A helical surface crowded with charged side chains poses a chemical problem: a binder must displace water from those charges, offer them something in return, and fit the nonpolar patches between them. The target here, a four-helix bundle protein from a Gemmatimonadota bacterium, presented such a surface, rich in arginine and interspersed with acidic and aromatic residues. All structures and changes in binding were computed, and none was confirmed by measurement.

Target sequence: MGDFKGLRAWQEAKSLVVSSHRAIAKLPSHERFRLGDQWRRAAESVALNIAEGASRSGPRQFRRYLDFALGSLHELEAILELVGALEYLPEQELRELRLRRANCARMVYGLFRKMSSSPAASSSHHTRPGSRRGPR

Starting binder, an 86-residue miniprotein: MIFNERQKELMREYLREIEDLLRKYGFDEEDVRKMSPFAIDLMLGDLSLEEFKELLKNFDIDPEDRDKIFEEVKEIYKKYKELINQ

Predicted starting complex, target first:
């Protein structure tokens, strides 16, 4: 089932794309096809990778596309840092974009972890954080 | 937000302490690497302490250990937030 529209991660990524496109329109004209283009592509890549991964036949493939989405979210962090350093947007709008990006990243990572779990992951008696520390 | 050299050093120390904490509780290197950007988000204020706590639920960790990890993260976060801000 490739119905990605019900995924919170995708809904947050879609919102990030919409907010990004609005903000890109406010960049200086010389950036529209430079930094703005890189920004647009990174934001769209997040949403599209989630959708593409959801259409695949197994959690291993879904995880791979979610990892690509995480990479694009890290690229967006760098882009927003540059936008801030260059003072291209009001601080309030930049803050909202940074919060939205971070929230999206959290949701994508949560989904990535969910796709990494096996159905038998209830074996918490060994090799779990807190139960294994260094060599014996 | 632009950090001076002292603040950059403090950020690196903060990240090292968070990463060492995760390793102490058995997180593998891939998990440590994927969690480090969220520790940065936390210090920058782009992620709340509660949202960071929610990330820990993604791991198959005993609730008691998860609480201990979170309390130690909170202590490290508060220490370095104070130092970075003077």
């Amino acid at each position: 089932m490739g119905d990605f529209k019900g995924l919170r991660a995708w809904q947050e990524a879609k919102s990030l794309v919409v907010s990004s496109h609005r903000a890109i329109a406010k960049l200086p004209s010389h950036e529209r096809f430079r930094l703005g283009d890189q920004w647009r592509r990174a934001a769209e890549s997040v949403a599209l990778n989630i959708a593409e991964g959801a259409s695949r036949s197994g959690p291993r493939q879904f995880r791979r596309y979610l990892d690509f989405a995480l990479g694009s979210l890290h690229e967006l962090e760098a882009i927003l840092e540059l936008v801030g350093a260059l003072e291209y947007l009001p601080e309030q709008e930049l803050r909202e974009l940074r919060l939205r990006r971070a929230n999206c990243a959290r949701m994508v990572y949560g989904l990535f972890r969910k796709m990494s779990s096996s159905p038998a992951a209830s074996s918490s008696h060994h090799t779990r954080p807190g139960s294994r520390r260094g060599p014996r | 937000m632009i950090f001076n050299e002292r603040q950059k050093e403090l950020m690196r120390e903060y990240l090292r302490e968070i990463e060492d904490l995760l390793r102490k509780y058995g997180f593998d290197e891939e998990d440590v690497r994927k969690m480090s950007p969220f520790a940065i988000d936390l210090m920058l204020g782009d992620l709340s302490l509660e949202e960071f706590k929610e990330l820990l639920k993604n791991f198959d960790i005993d609730p008691e250990d998860r609480d201990k990890i979170f309390e130690e993260v909170k202590e490290i976060y508060k220490k370095y937030k104070e130092l970075i801000n003077q």

In the starting model, the binder's second helix supplied much of the interface. Its D31, K34 and D41 formed salt bridges with target R113, D67 and R101, respectively, while F38 lay against target A105, R106 and Y109. The following loop and third helix extended the contact. Each round mutated the best design so far and was judged against it.

Round 1 introduced P37L, and the variant was predicted to bind the target about as well as before. Leucine replaced proline in the second helix and rested against the same target residue, H74. The binder shifted, bringing its K34 against target L70, but with no net benefit, and the starting design was retained.

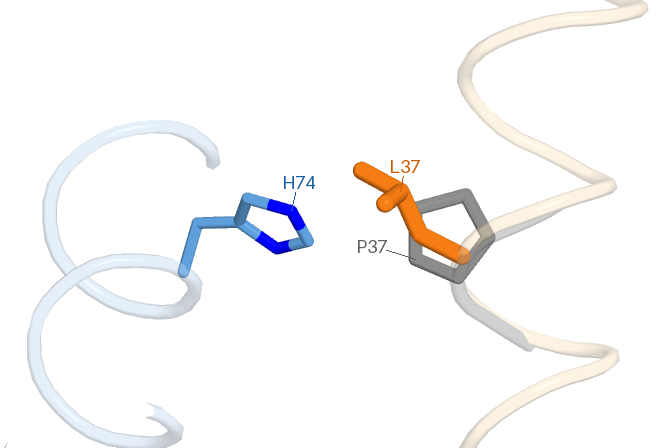
P37L beside target H74, with the old side chain in gray, the new one in orange and target residues in blue. The close-ups each come from a single predicted structure, whose polar contacts are dashed; a bond that most other predictions lack is treated as absent in the text.

Round 2 combined G26V and E51G, which were predicted to hurt binding severely. Binder G26, in a loop, had grazed target P129, and E51, in the third helix, had lain against target R106. The variant could not be placed reliably on the target. Valine restricts a loop and glycine tends to destabilize a helix, so either mutation could have been responsible.

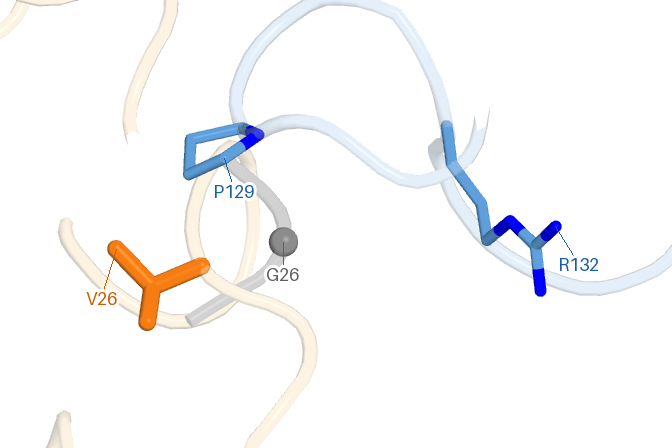
G26V with target P129 and R132, the variant overlaid on the earlier design's pose.

Once D31N was introduced in round 3, the binder was expected to bind far more loosely. Aspartate had paired with target R113, and with asparagine no dependable binding arrangement emerged. Because the two side chains are nearly the same size, the result pointed to a need for the negative charge.

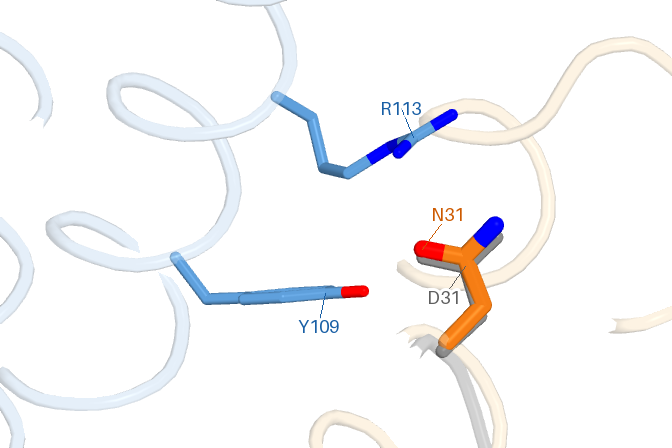
D31N with target Y109 and R113, the variant superimposed on the earlier design's pose.

For K34H and N58Y, in round 4, the model expected binding to rise. Histidine exchanged lysine's salt bridge to target D67 for a hydrogen bond and stayed against target Y109 and F112, while binder R33 took over the ionic pairing with D67. In the third helix, N58 had contacted only target R113, whereas tyrosine also covered Y109 and G110. Glycine leaves an opening on a helix surface that a broad ring may fill well. The individual contributions were not separated, and both mutations were carried forward.

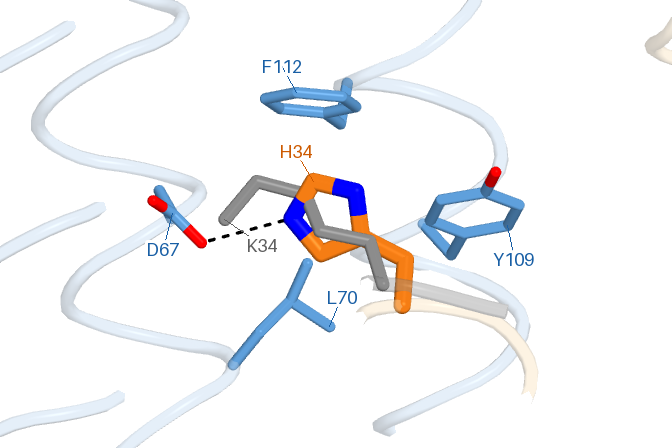
K34H among target D67, L70, Y109 and F112.

In round 5, L55V appeared highly detrimental to predicted binding. Leucine had only brushed target R106 and Y109. Valine sat against both, but binder M35 lost its contact with Y109. The contacts hardly explained so large a decline; a β-branched residue may have disturbed the third helix or its packing within the binder.

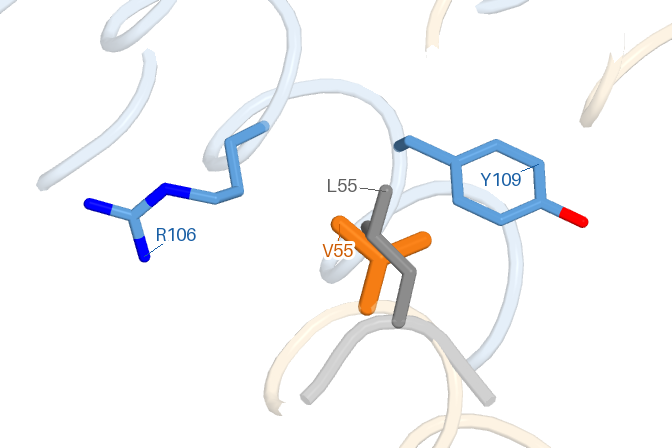
L55V near target R106 and Y109.

When the binder took on I40K in round 6, its predicted engagement with the target was enhanced. Isoleucine, in the second helix, had made no lasting contact. Lysine lay along target E77 and formed salt bridges with E77 and E81, a natural match between a long, positive side chain and an acidic patch. As the binder shifted, its Y58 gained a backbone hydrogen bond with target R113 and its P37 left target H74. This variant, which kept H34 and Y58, became the best design so far.

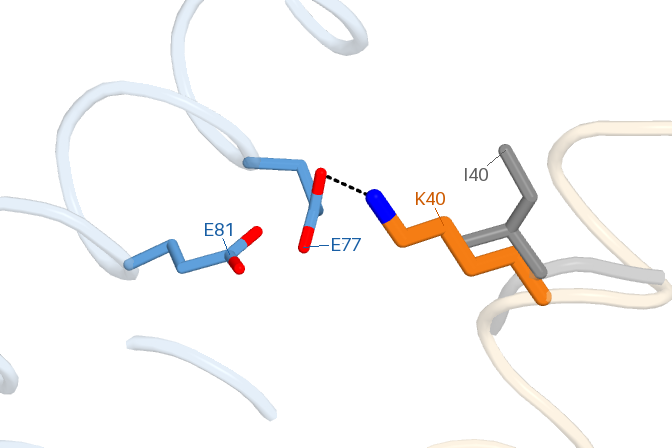
I40K beside target E77 and E81.

Round 7 introduced G26P and D28P, and the variant was predicted to bind much worse. Neither loop position held a steady target contact before or after. The binder moved and even gained contacts, including a hydrogen bond from its D31 to target Y109, so these did not account for the loss. The prolines may have strained the loop leading into the second helix.

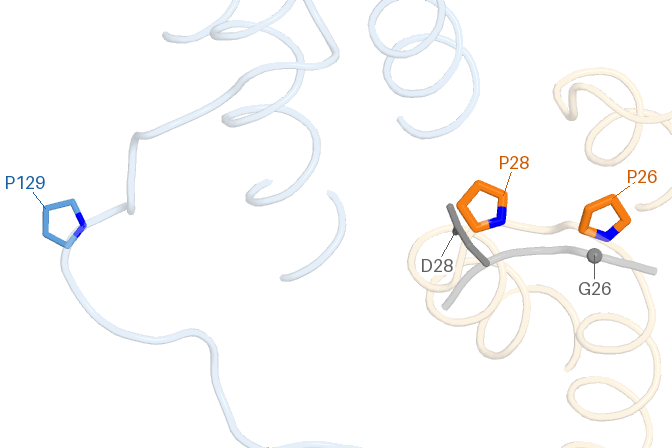
G26P and D28P with target P129.

Round 8 turned to E51D, which left predicted binding essentially unchanged. Glutamate had by now been both lying against target R106 and forming a salt bridge with it. The shorter aspartate kept the contact but lost the bridge, suggesting that this ion pair contributed little. E51 was retained.

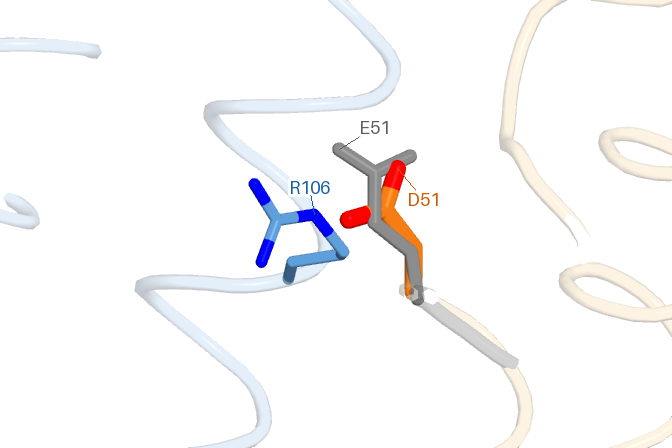
E51D next to target R106.

With I2F and H34R adopted in round 9, the binder was expected to bind more loosely. Phenylalanine met target A85 as isoleucine had. Arginine stayed against target Y109 and F112 and formed a salt bridge with D67, but binder R33 lost its own bridge to that residue. Binder K40 also parted from target E81, and L47 from target R106. The new ion pair thus seemed to displace an existing one, although I2F could have shared the blame.

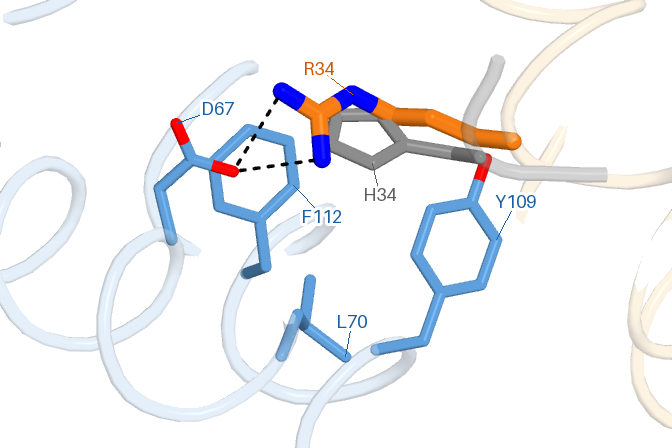
H34R among target D67, L70, Y109 and F112.

For K40R and L47W, in round 10, the model expected binding to fall sharply. Arginine preserved the salt bridges to target E77 and E81, and tryptophan, like the loop leucine it replaced, contacted target R106. However, the binder shifted, its F38 losing R106 and its Y58 losing target Y109. The bulky indole was the likelier cause, since it could have crowded the surface around R106.

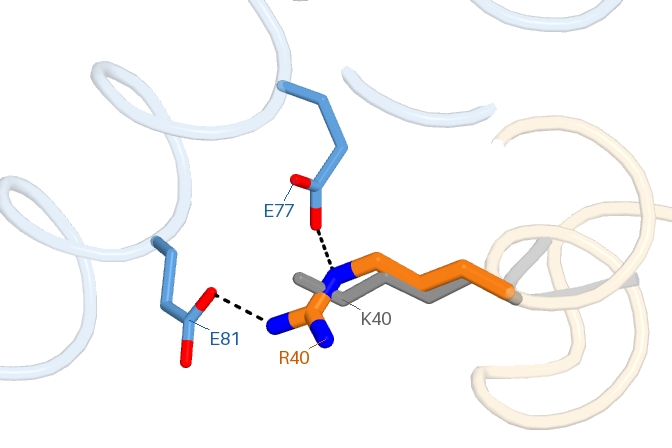
K40R beside target E77 and E81.

In round 11, F27Y and D31Q appeared detrimental to predicted binding. Neither aromatic residue at loop position 27 engaged the target consistently. Glutamine only skimmed target R113, where aspartate had formed a salt bridge. Although not isolated, this change agreed with D31N in suggesting that a neutral amide could not replace the carboxylate.

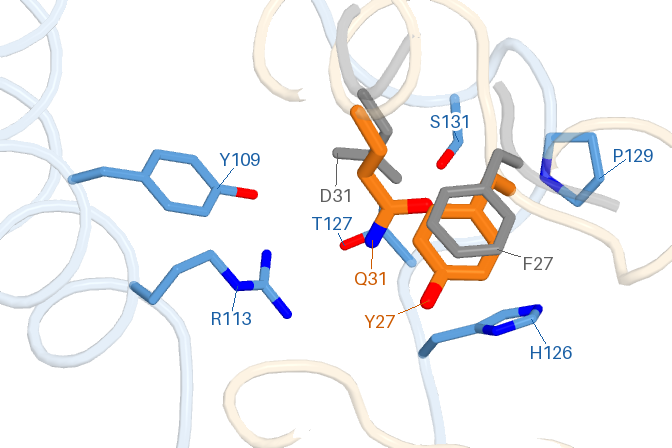
D31Q and F27Y with target Y109, R113, H126, T127, P129 and S131.

When the binder took on D46N and Y58L in round 12, its predicted engagement was preserved. Asparagine gave up the loop's salt bridge to target R98, keeping only glancing contacts. Leucine covered target Y109, G110 and R113 as tyrosine had, though without the backbone hydrogen bond. The binder shifted, and its K40 lost target E81. Unless the mutations offset each other, neither the charge at 46 nor aromaticity at 58 was essential. The pair was not kept.

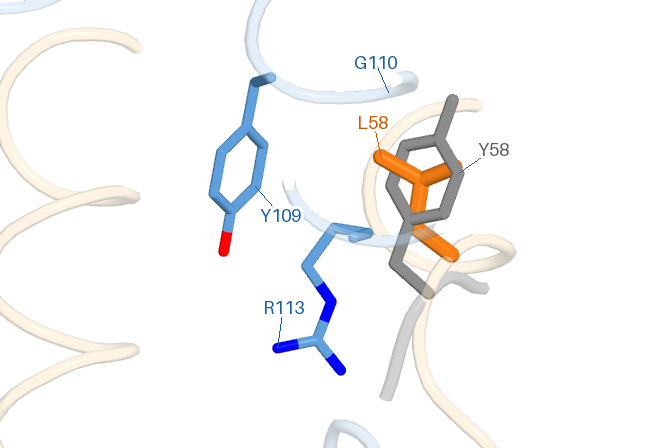
Y58L with target Y109, G110 and R113.

Round 13 introduced K40P, and the variant was predicted to bind far worse, with no trustworthy placement on the target. Proline removed the charge that had paired with target E77 and E81. Lacking an amide hydrogen, it probably also disrupted the second helix, on which much of the interface depended.

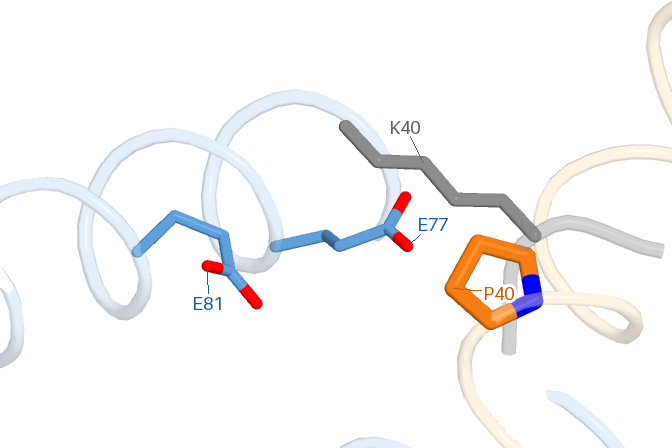
K40P with target E77 and E81.

Round 14 paired I2M with K40R, which made little difference to predicted binding. Methionine kept isoleucine's contact with target A85, and arginine reproduced lysine's salt bridges to target E77 and E81 despite a shift of the binder. Either long, basic residue therefore seemed acceptable, strengthening the case against L47W in round 10. I2 and K40 remained in place.

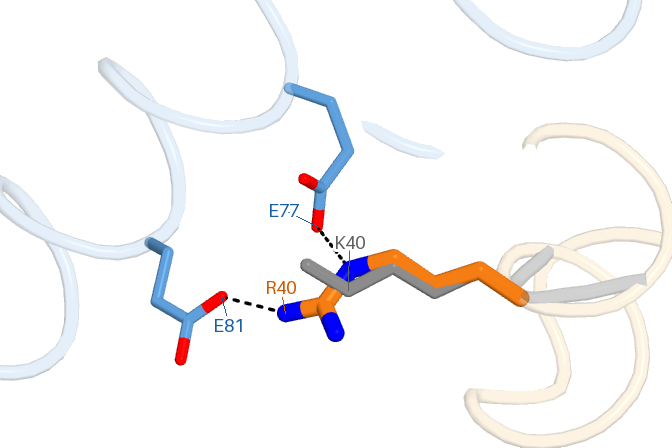
K40R alongside target E77 and E81.

Once D28N and K40M were introduced in round 15, the binder was expected to hold the target more loosely. Position 28 stayed out of steady contact. Methionine resembles lysine in length but is uncharged, and it engaged neither target E77 nor E81. Reach without charge was apparently insufficient, although an effect of D28N could not be excluded.

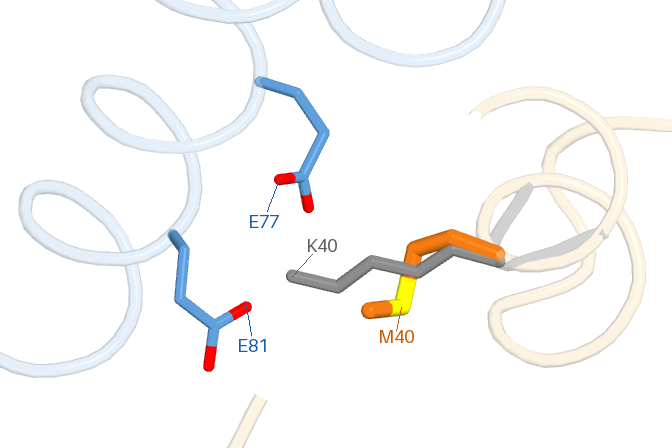
K40M near target E77 and E81.

For Y58D, in round 16, the model expected binding to fall. The binder shifted, and aspartate touched only target R113, giving up Y109, G110 and the backbone hydrogen bond. No salt bridge formed despite the neighboring arginine. Taken with the leucine variant, this suggested that position 58 served mainly to cover surface with a large, hydrophobic side chain.

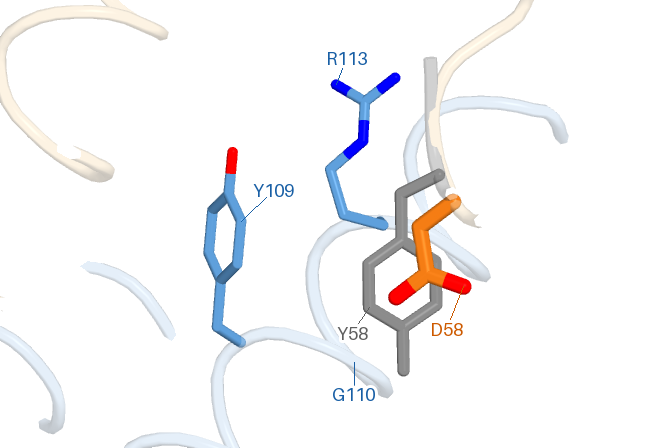
Y58D with target Y109, G110 and R113.

In round 17, F27A and L44V appeared unfavorable for predicted binding. Position 27 had no persistent target contact in either form, and valine lost the faint contacts of L44 with target E77 and R98. Elsewhere, binder F59 came away from target Y109 and R113. Shrinking these hydrophobic residues may have loosened the binder's internal support for its interface.

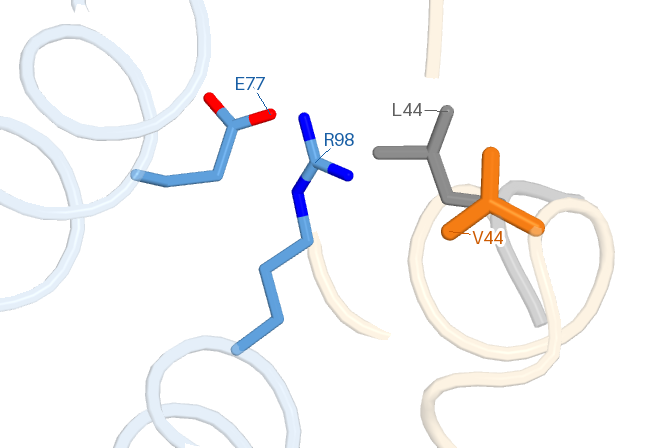
L44V near target E77 and R98.

When the binder took on D46W and F59Y in round 18, its predicted engagement was greatly impaired. Tryptophan traded the salt bridge to target R98 for packing against R95, R98 and L99. Phenylalanine had rested on target Y109 and R113; tyrosine instead hydrogen-bonded to Y109 and lay against R113 and R132. The binder moved, separating its K40 from target E81 and its Y58 from Y109. Since D46N had been tolerated alongside Y58L, added bulk at either position was a likelier explanation than lost charge.

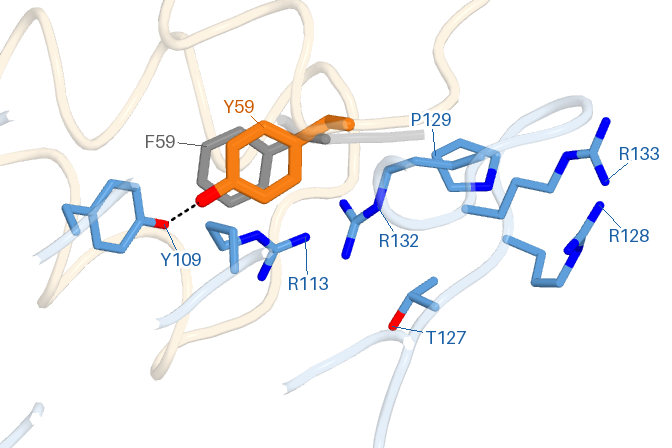
F59Y with target Y109, R113, T127, R128, P129, R132 and R133.

Round 19 introduced E30D and L47P, and the variant was predicted to bind much worse, with no credible complex obtained. Binder E30, in the second helix, had paired with target R63 while lying near the like-charged D67, and L47 had rested on target R106. Aspartate may have fallen short of R63, or proline may have distorted the loop.

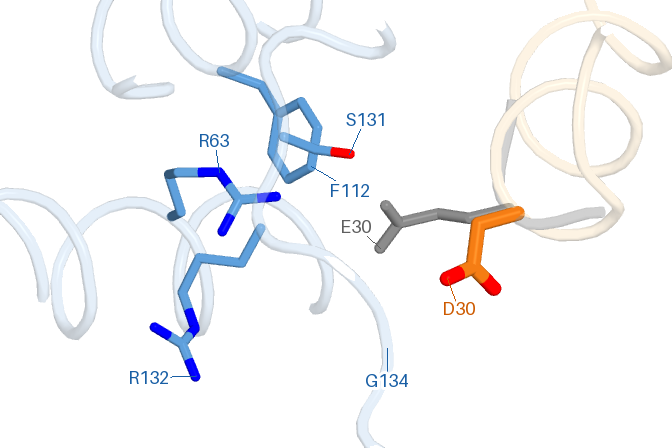
E30D with target R63, F112, S131, R132 and G134, the variant overlaid on the earlier design's pose.

The best design overall was that of round 6, carrying K34H, I40K and N58Y. It was predicted to bind far better than the starting design, and its interface was modelled with confidence.

Final binder: MIFNERQKELMREYLREIEDLLRKYGFDEEDVRHMSPFAKDLMLGDLSLEEFKELLKYFDIDPEDRDKIFEEVKEIYKKYKELINQ

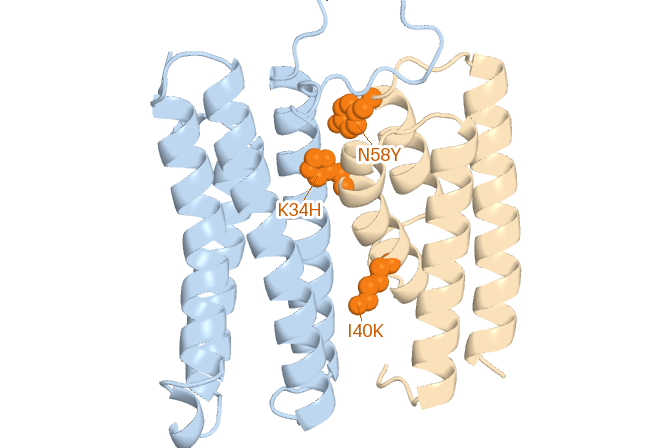
The final complex, with the target in pale blue, the binder in pale orange and side chains that differ from the start as orange spheres.

The predictions favored a binder that matched selected charges and covered the surface around target Y109. The clearest preferences were aspartate at binder position 31, facing target R113; lysine or arginine at 40, facing target E77 and E81; and a large, hydrophobic residue such as tyrosine or leucine at 58, over target Y109, G110 and R113. Histidine at 34 shared target D67 with binder R33, and binder F38 and F59 completed the packing around Y109. Binder E30 and D41 paired with target R63 and R101 but were never tested alone, while the salt bridges from binder 46 and 51 seemed more dispensable.

The predictions argued against neutral residues at binder positions 31 and 40, aspartate at 58, valine at 55 and proline at 40. Less certainly, because they came with other mutations, they also disfavored prolines at 26, 28 and 47, tryptophan at 46 or 47, and smaller residues at 27 and 44. A new contact was most promising when it paired an available charge or covered open surface while leaving the binder's helices and loops undisturbed.